The target is a YdhG-like domain-containing protein from Alphaproteobacteria: MVQSKAADVDTFLADADPARRPWLEKLRQMVRTNLPGHVEGMQWGMPVYSVDGKAIIAFASQKQYVSIYLTGVTIPPQHEEAWSKLDHGKGCVRFRKAEKIEFDLLAAILRDGVKA

The starting binder is an antibody Fv with heavy and light chains: VH: QVQLQQSDAELVKPGASVKISCKASGYTFTAFPMHWAKQKPEQGLEWIGYIDSEEDEIKYNEKFKGKATLTADKSSSTAYMQLNSLTSEDSAVYFCKRLFSNHWGQGTTLTVSS VL: DIQMTQSPASLSVSVGETVTITCRASENIGKSVAWYQQKQGKSPQLLVYAASNLADGVPSRFSGSGSGTQYSLKINSLQSEDFGSYYCQHTLYLELTFGGGTRLEIK

The site spans the target's N-terminus, the stretch from Val39 to Ala55, and a patch including Tyr69, Thr71, Lys90 and Arg94. Numbering is sequential along each chain. All structures and verdicts here are computed, and no affinity is measured. Each mutant is built on and compared with the incumbent, the best design so far.

What happens with heavy p.Thr28Asp, light p.Asn28Val and light p.Asp56Pro? Heavy Thr28 hydrogen-bonds to target Lys90, light Asn28 grazes target Ala7, and light Asp56 shares a backbone hydrogen bond with target Asp52 despite their like charges.

Prediction: The set is neutral and is not kept. Heavy Asp28 retains part of the bonding to Lys90, and light Val28 remains peripheral. Proline removes the charge conflict but also the backbone bond, so the effects may cancel.

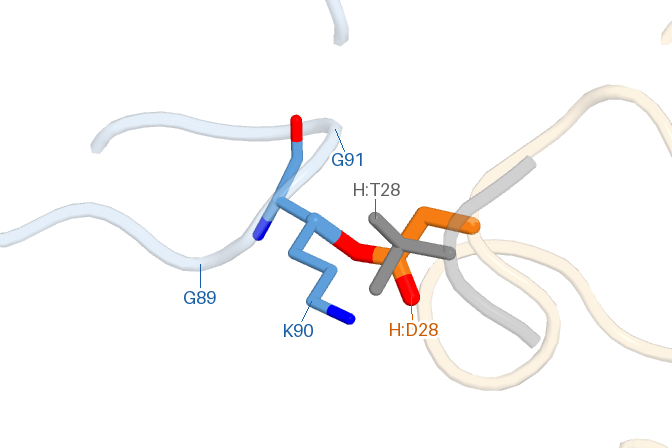
Heavy p.Thr28Asp near target Gly89, Lys90 and Gly91, with the old binder overlaid on the new pose (old side chain gray, new orange, target blue). Each close-up shows one of several predicted models, with close polar atoms joined by dashes; the discussion ignores those that don't recur across predictions.

How does heavy p.Ala31Ile fare? Ala31, in CDR-H1, rests against target Cys92.

Prediction: It makes no appreciable difference, and the incumbent stays. Isoleucine also reaches target Tyr69, Lys90 and Gly91, but heavy Phe100 leaves Tyr69 and nearby hydrogen bonds disappear. The extra bulk seems to trade one contact for another.

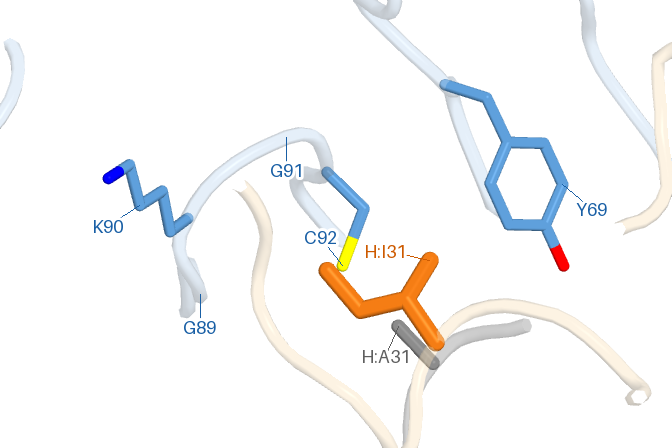
Heavy p.Ala31Ile beside target Tyr69, Lys90 and Cys92.

What about light p.Tyr93Arg? This CDR-L3 tyrosine lies against target Lys5.

Prediction: The swap is beneficial and gives a new incumbent. Arginine only brushes target Gln3, Lys5, Trp44 and Gly45, while light Leu92 gains packing on target Met42. The loop may settle better, but these contacts do not clearly explain the gain.

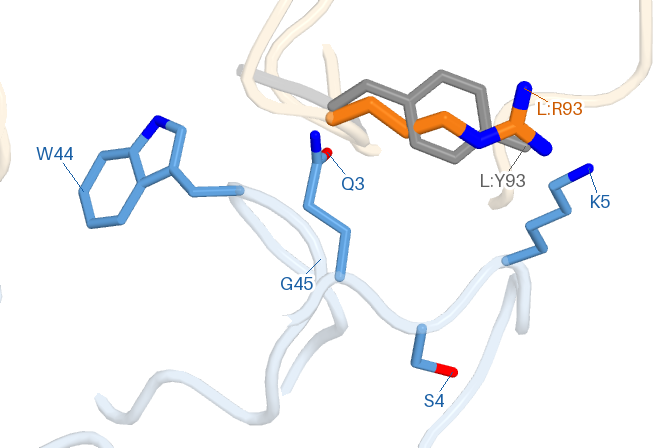
Light p.Tyr93Arg near target Gln3, Lys5 and Trp44.

What comes of pairing heavy p.Tyr50Asp with light p.Leu94Ile? Heavy Tyr50 skims target Gln3. Light Leu94 hydrogen-bonds to Gln3 through its backbone and packs against it and target Trp44.

Prediction: Together they are deleterious and are dropped. Ile94 keeps leucine's contacts and adds target Met1, while Asp50 makes no lasting contact. Either the lost aromatic ring or the altered branching could be responsible.

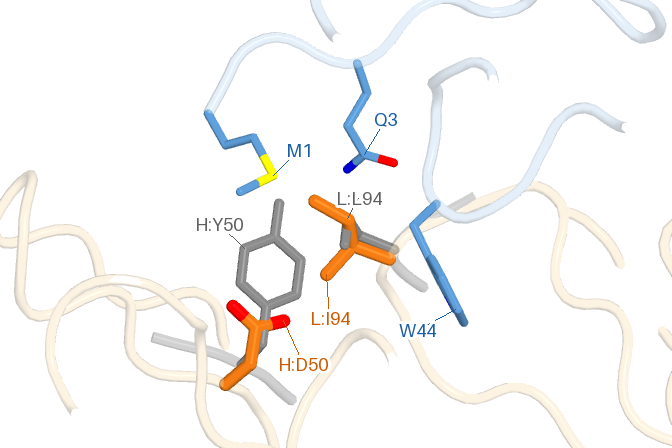
Light p.Leu94Ile and heavy p.Tyr50Asp near target Met1, Gln3 and Trp44.

Does heavy p.Asp52Gln change anything? This CDR-H2 aspartate hydrogen-bonds to the backbone of target Met1.

Prediction: The mutant is neutral, leaving the incumbent in place. Glutamine only grazes target Met1 and Tyr69, but heavy Glu57 takes over the bond to Met1, which may compensate.

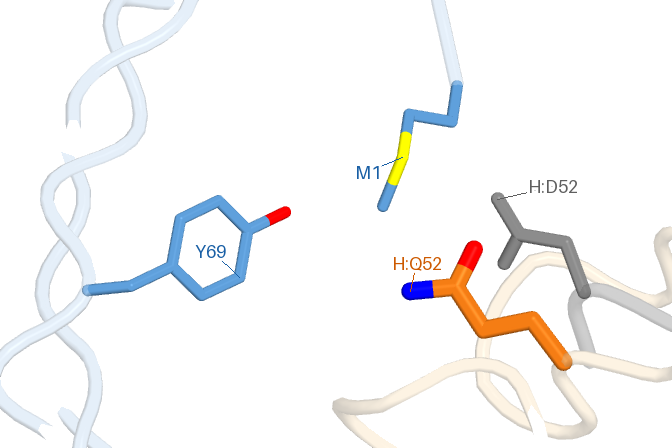
Heavy p.Asp52Gln near target Met1 and Tyr69.

How do light p.Arg93His and p.Leu96Met perform? Arg93 lightly touches target Gln3, Lys5, Trp44 and Gly45, and Leu96 sits against Trp44.

Prediction: The pair is deleterious and is set aside. Histidine packs on Lys5, as tyrosine does in the starting design, while methionine has no stable target contact. Losing cover on Trp44 or undoing arginine's benefit could each account for this.

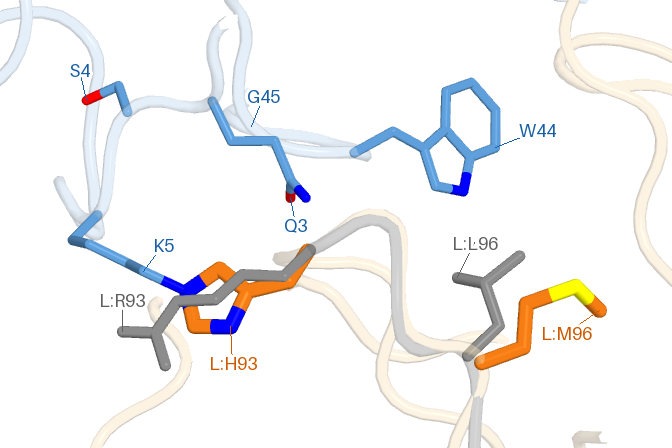
Light p.Arg93His and p.Leu96Met near target Lys5 and Trp44.

What follows from heavy p.Asp52Ile, light p.Tyr49Lys and light p.Arg93Gln? Heavy Asp52 bonds to target Met1, and light Arg93 makes glancing contacts around target Lys5. Light Tyr49, a framework residue, covers target Val39, Ser50, Asp52 and Gly53, hydrogen-bonding to the Asp52 and Gly53 backbone.

Prediction: The combined effect is deleterious, so none is kept. Lys49 holds only Gly53. Ile52 packs on Met1 and Gln93 bonds to the backbone of target Ser4, but heavy Pro33 and Leu99 lose Met1. Removing tyrosine's broad face is a plausible cause, though it is not isolated.

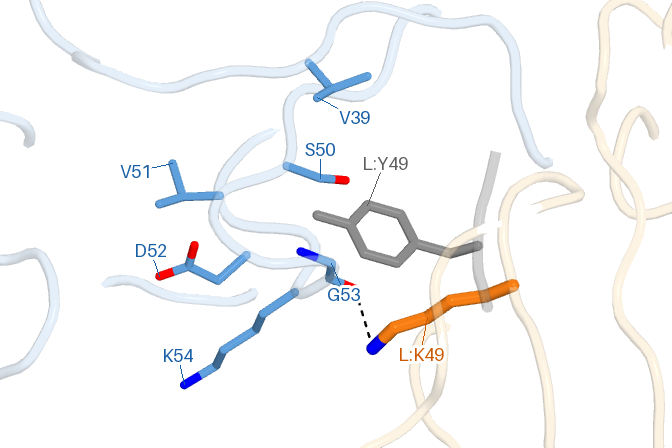
Light p.Tyr49Lys beside target Val39, Ser50, Asp52 and Gly53.

What does heavy p.Pro33Arg do? Pro33, in CDR-H1, nestles against target Met1.

Prediction: This swap is strongly deleterious and is rejected. Arginine still touches Met1, but heavy Asp52 and Leu99 no longer do. A long, positive side chain probably crowds the target's N-terminus, and the loop may miss proline's rigidity.

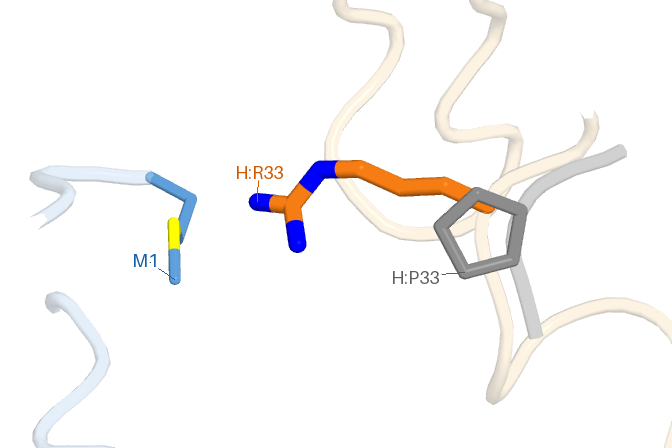
Heavy p.Pro33Arg next to target Met1.

And light p.Leu94Phe? Leu94 lies against target Gln3 and Trp44, with a backbone bond to Gln3.

Prediction: Phenylalanine is deleterious, and leucine stays. The ring preserves those contacts and adds target Met1, while light Leu92 loses target Met42. As with isoleucine, reaching Met1 brings no evident reward, suggesting that leucine's shape suits this spot.

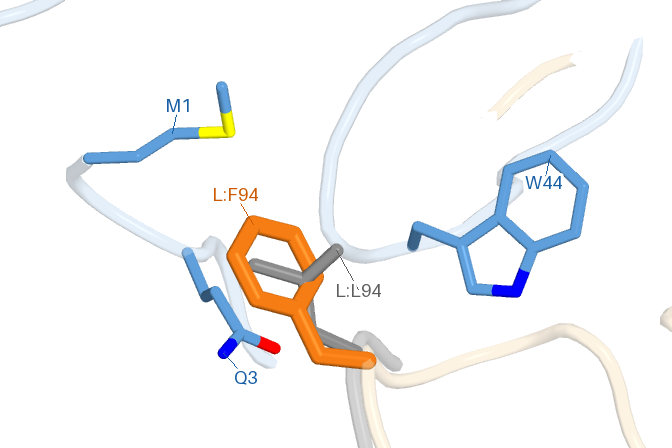
Light p.Leu94Phe with target Met1, Gln3 and Trp44.

What results from heavy p.Phe100Asn, heavy p.Asn102Gln and light p.Tyr49His? Phe100, in CDR-H3, sits among target Trp44, Met46, Ala58, Tyr69 and Thr71. Asn102 brushes target Gly53 and Lys54, and Tyr49 spans target Val39 and the turn around Asp52.

Prediction: The mutant is severely deleterious and is discarded. It has no reliable modelled placement, so new contacts cannot be described. Small, polar asparagine probably fills the hydrophobic pocket poorly, but the other swaps may contribute.

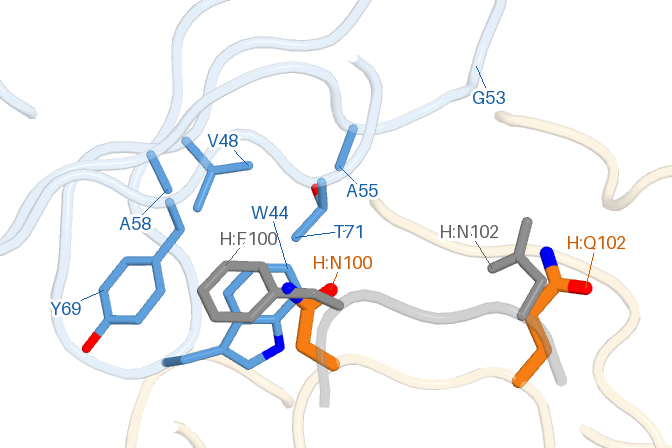
Heavy p.Phe100Asn and p.Asn102Gln with target Trp44, Gly53 and Tyr69.

How do heavy p.Tyr27Phe and p.Leu99Ile compare with the incumbent? Tyr27 just reaches target Lys90, and Leu99 packs against target Met1 and Trp44.

Prediction: These conservative swaps are jointly beneficial, and both carry forward. The new residues touch the same partners, so the contacts leave the improvement unexplained.

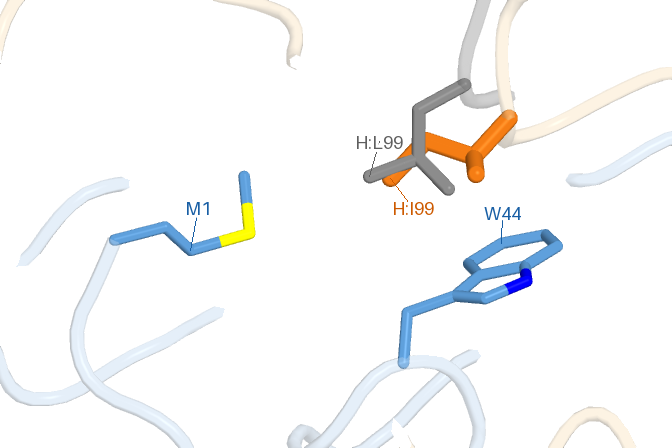
Heavy p.Leu99Ile beside target Met1 and Trp44.

What of heavy p.Phe100Tyr with light p.Leu92Asp and p.Glu95Ile? Phe100 fills its pocket and now also bonds backbone to backbone with target Ala55. Leu92 packs on target Met42 and pairs with the backbone of target Trp44 and Gly45. Glu95 skims target Gln3.

Prediction: A large deleterious effect rules out this mutant, whose position on the target is uncertain. Burying a hydroxyl in the pocket or placing a charge against Met42 could be costly, but the swaps cannot be separated.

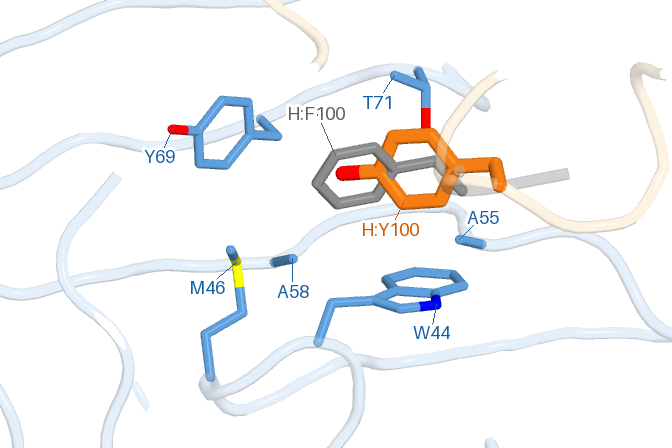
Heavy p.Phe100Tyr among target Trp44, Met46 and Tyr69, with the mutant overlaid on the incumbent's pose.

Do heavy p.Glu57Ser and light p.Asp56Glu matter? Heavy Glu57 grazes target Met1. Light Asp56 bonds to the backbone of target Asp52, close to its negative charge.

Prediction: The outcome is neutral, and neither is adopted. Serine makes no persistent contact. Glutamate keeps the backbone bond and forms a salt bridge with target Lys54, which may be too exposed to water to add much.

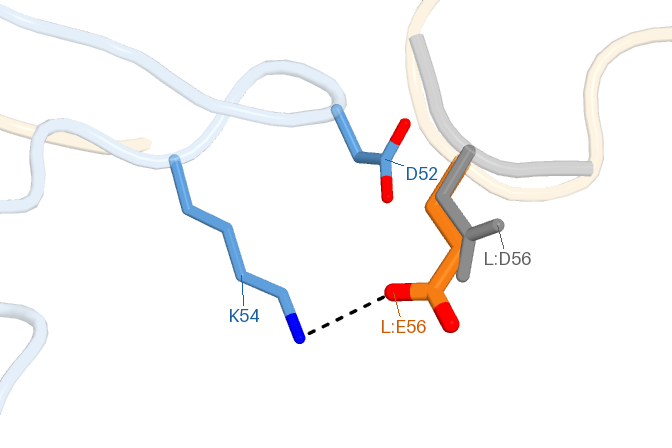
Light p.Asp56Glu near target Asp52 and Lys54.

What happens with heavy p.Phe100Trp alone? Phe100 contacts target Trp44, Met46, Ala55, Ala58, Tyr69 and Thr71.

Prediction: Tryptophan is strongly deleterious, so phenylalanine remains. The larger ring keeps most partners but loses Met46 and the backbone bond to Ala55. Backbone bonds from heavy Thr28 and light Asp56 also vanish, suggesting that it displaces the binder more widely.

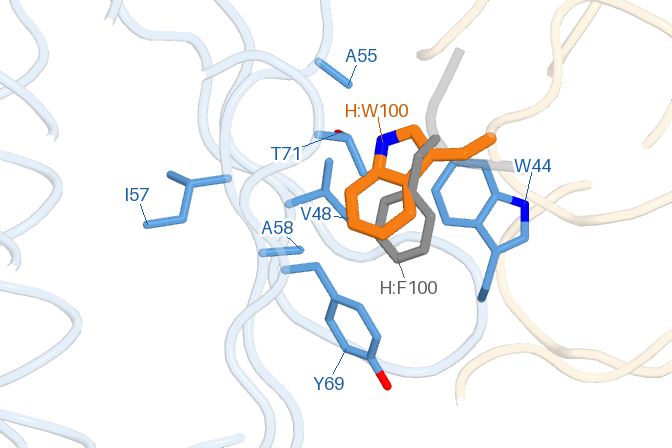
Heavy p.Phe100Trp among target Trp44, Ala55, Tyr69 and Thr71.

What is the effect of heavy p.Ile99Leu, heavy p.Ser101Asp and light p.Ala55Leu? Ile99 packs on target Met1 and Trp44, Ser101 brushes Trp44, and light Ala55 lightly touches target Asp52 and Gly53.

Prediction: The combination is beneficial and becomes the incumbent. The restored Leu99 contacts only Trp44, Asp101 lies against target Lys54, and Leu55 packs on target Asp52. Fuller coverage of this turn, perhaps with charge attraction to Lys54, may outweigh heavy Thr28's lost hydrogen bonds. No swap can be credited alone.

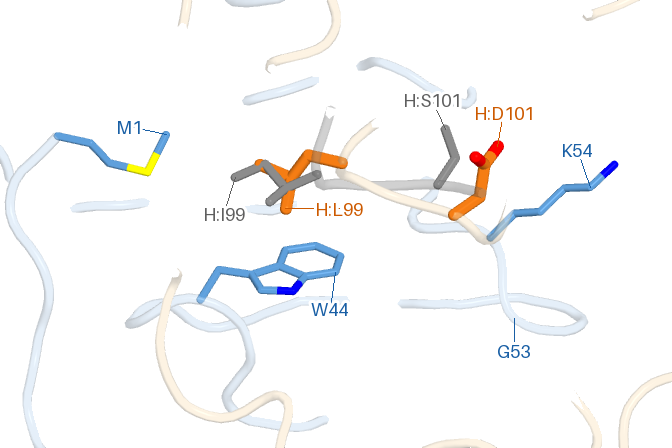
Heavy p.Ile99Leu and p.Ser101Asp near target Met1, Trp44, Gly53 and Lys54.

The best design overall carries heavy p.Tyr27Phe and p.Ser101Asp with light p.Ala55Leu and p.Tyr93Arg. It is predicted to be far better than the start, with a confidently modelled interface: VH: QVQLQQSDAELVKPGASVKISCKASGFTFTAFPMHWAKQKPEQGLEWIGYIDSEEDEIKYNEKFKGKATLTADKSSSTAYMQLNSLTSEDSAVYFCKRLFDNHWGQGTTLTVSS VL: DIQMTQSPASLSVSVGETVTITCRASENIGKSVAWYQQKQGKSPQLLVYAASNLLDGVPSRFSGSGSGTQYSLKINSLQSEDFGSYYCQHTLRLELTFGGGTRLEIK

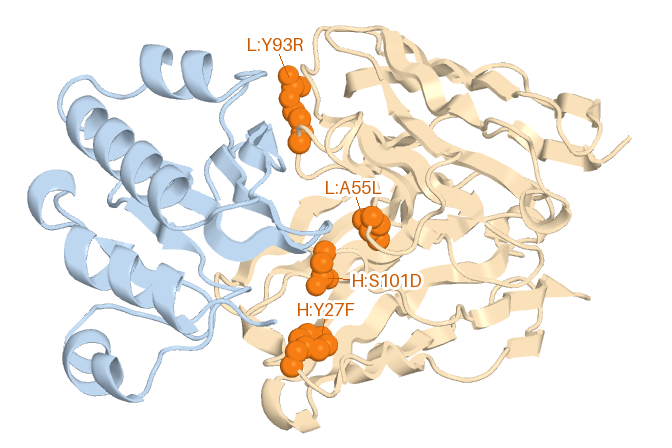
The final complex, with the target pale blue, the binder pale orange and side chains that differ from the start as orange spheres.

What does this target want from a binder? The predictions favor hydrophobic packing around target Trp44: phenylalanine at heavy 100, leucine or isoleucine at heavy 99, and leucines at light 92, 94 and 96, with CDR-L3 bonding to the target's backbone. They favor light Tyr49 over the turn at target Asp52, accompanied by light Leu55 and heavy Asp101, although those two are only tested together. Arginine is preferred at light 93, for unclear reasons. Heavy Glu54 and Glu55 form modelled salt bridges with target Arg94, but their importance is untested.

The swaps to avoid are tryptophan at heavy 100, arginine in place of heavy Pro33, and phenylalanine at light 94. Polar replacements at heavy 100, light 49 and light 92 are also suspect, though seen only in combinations. Added contacts at heavy 31 or light 56 bring no predicted gain in the mutants tried.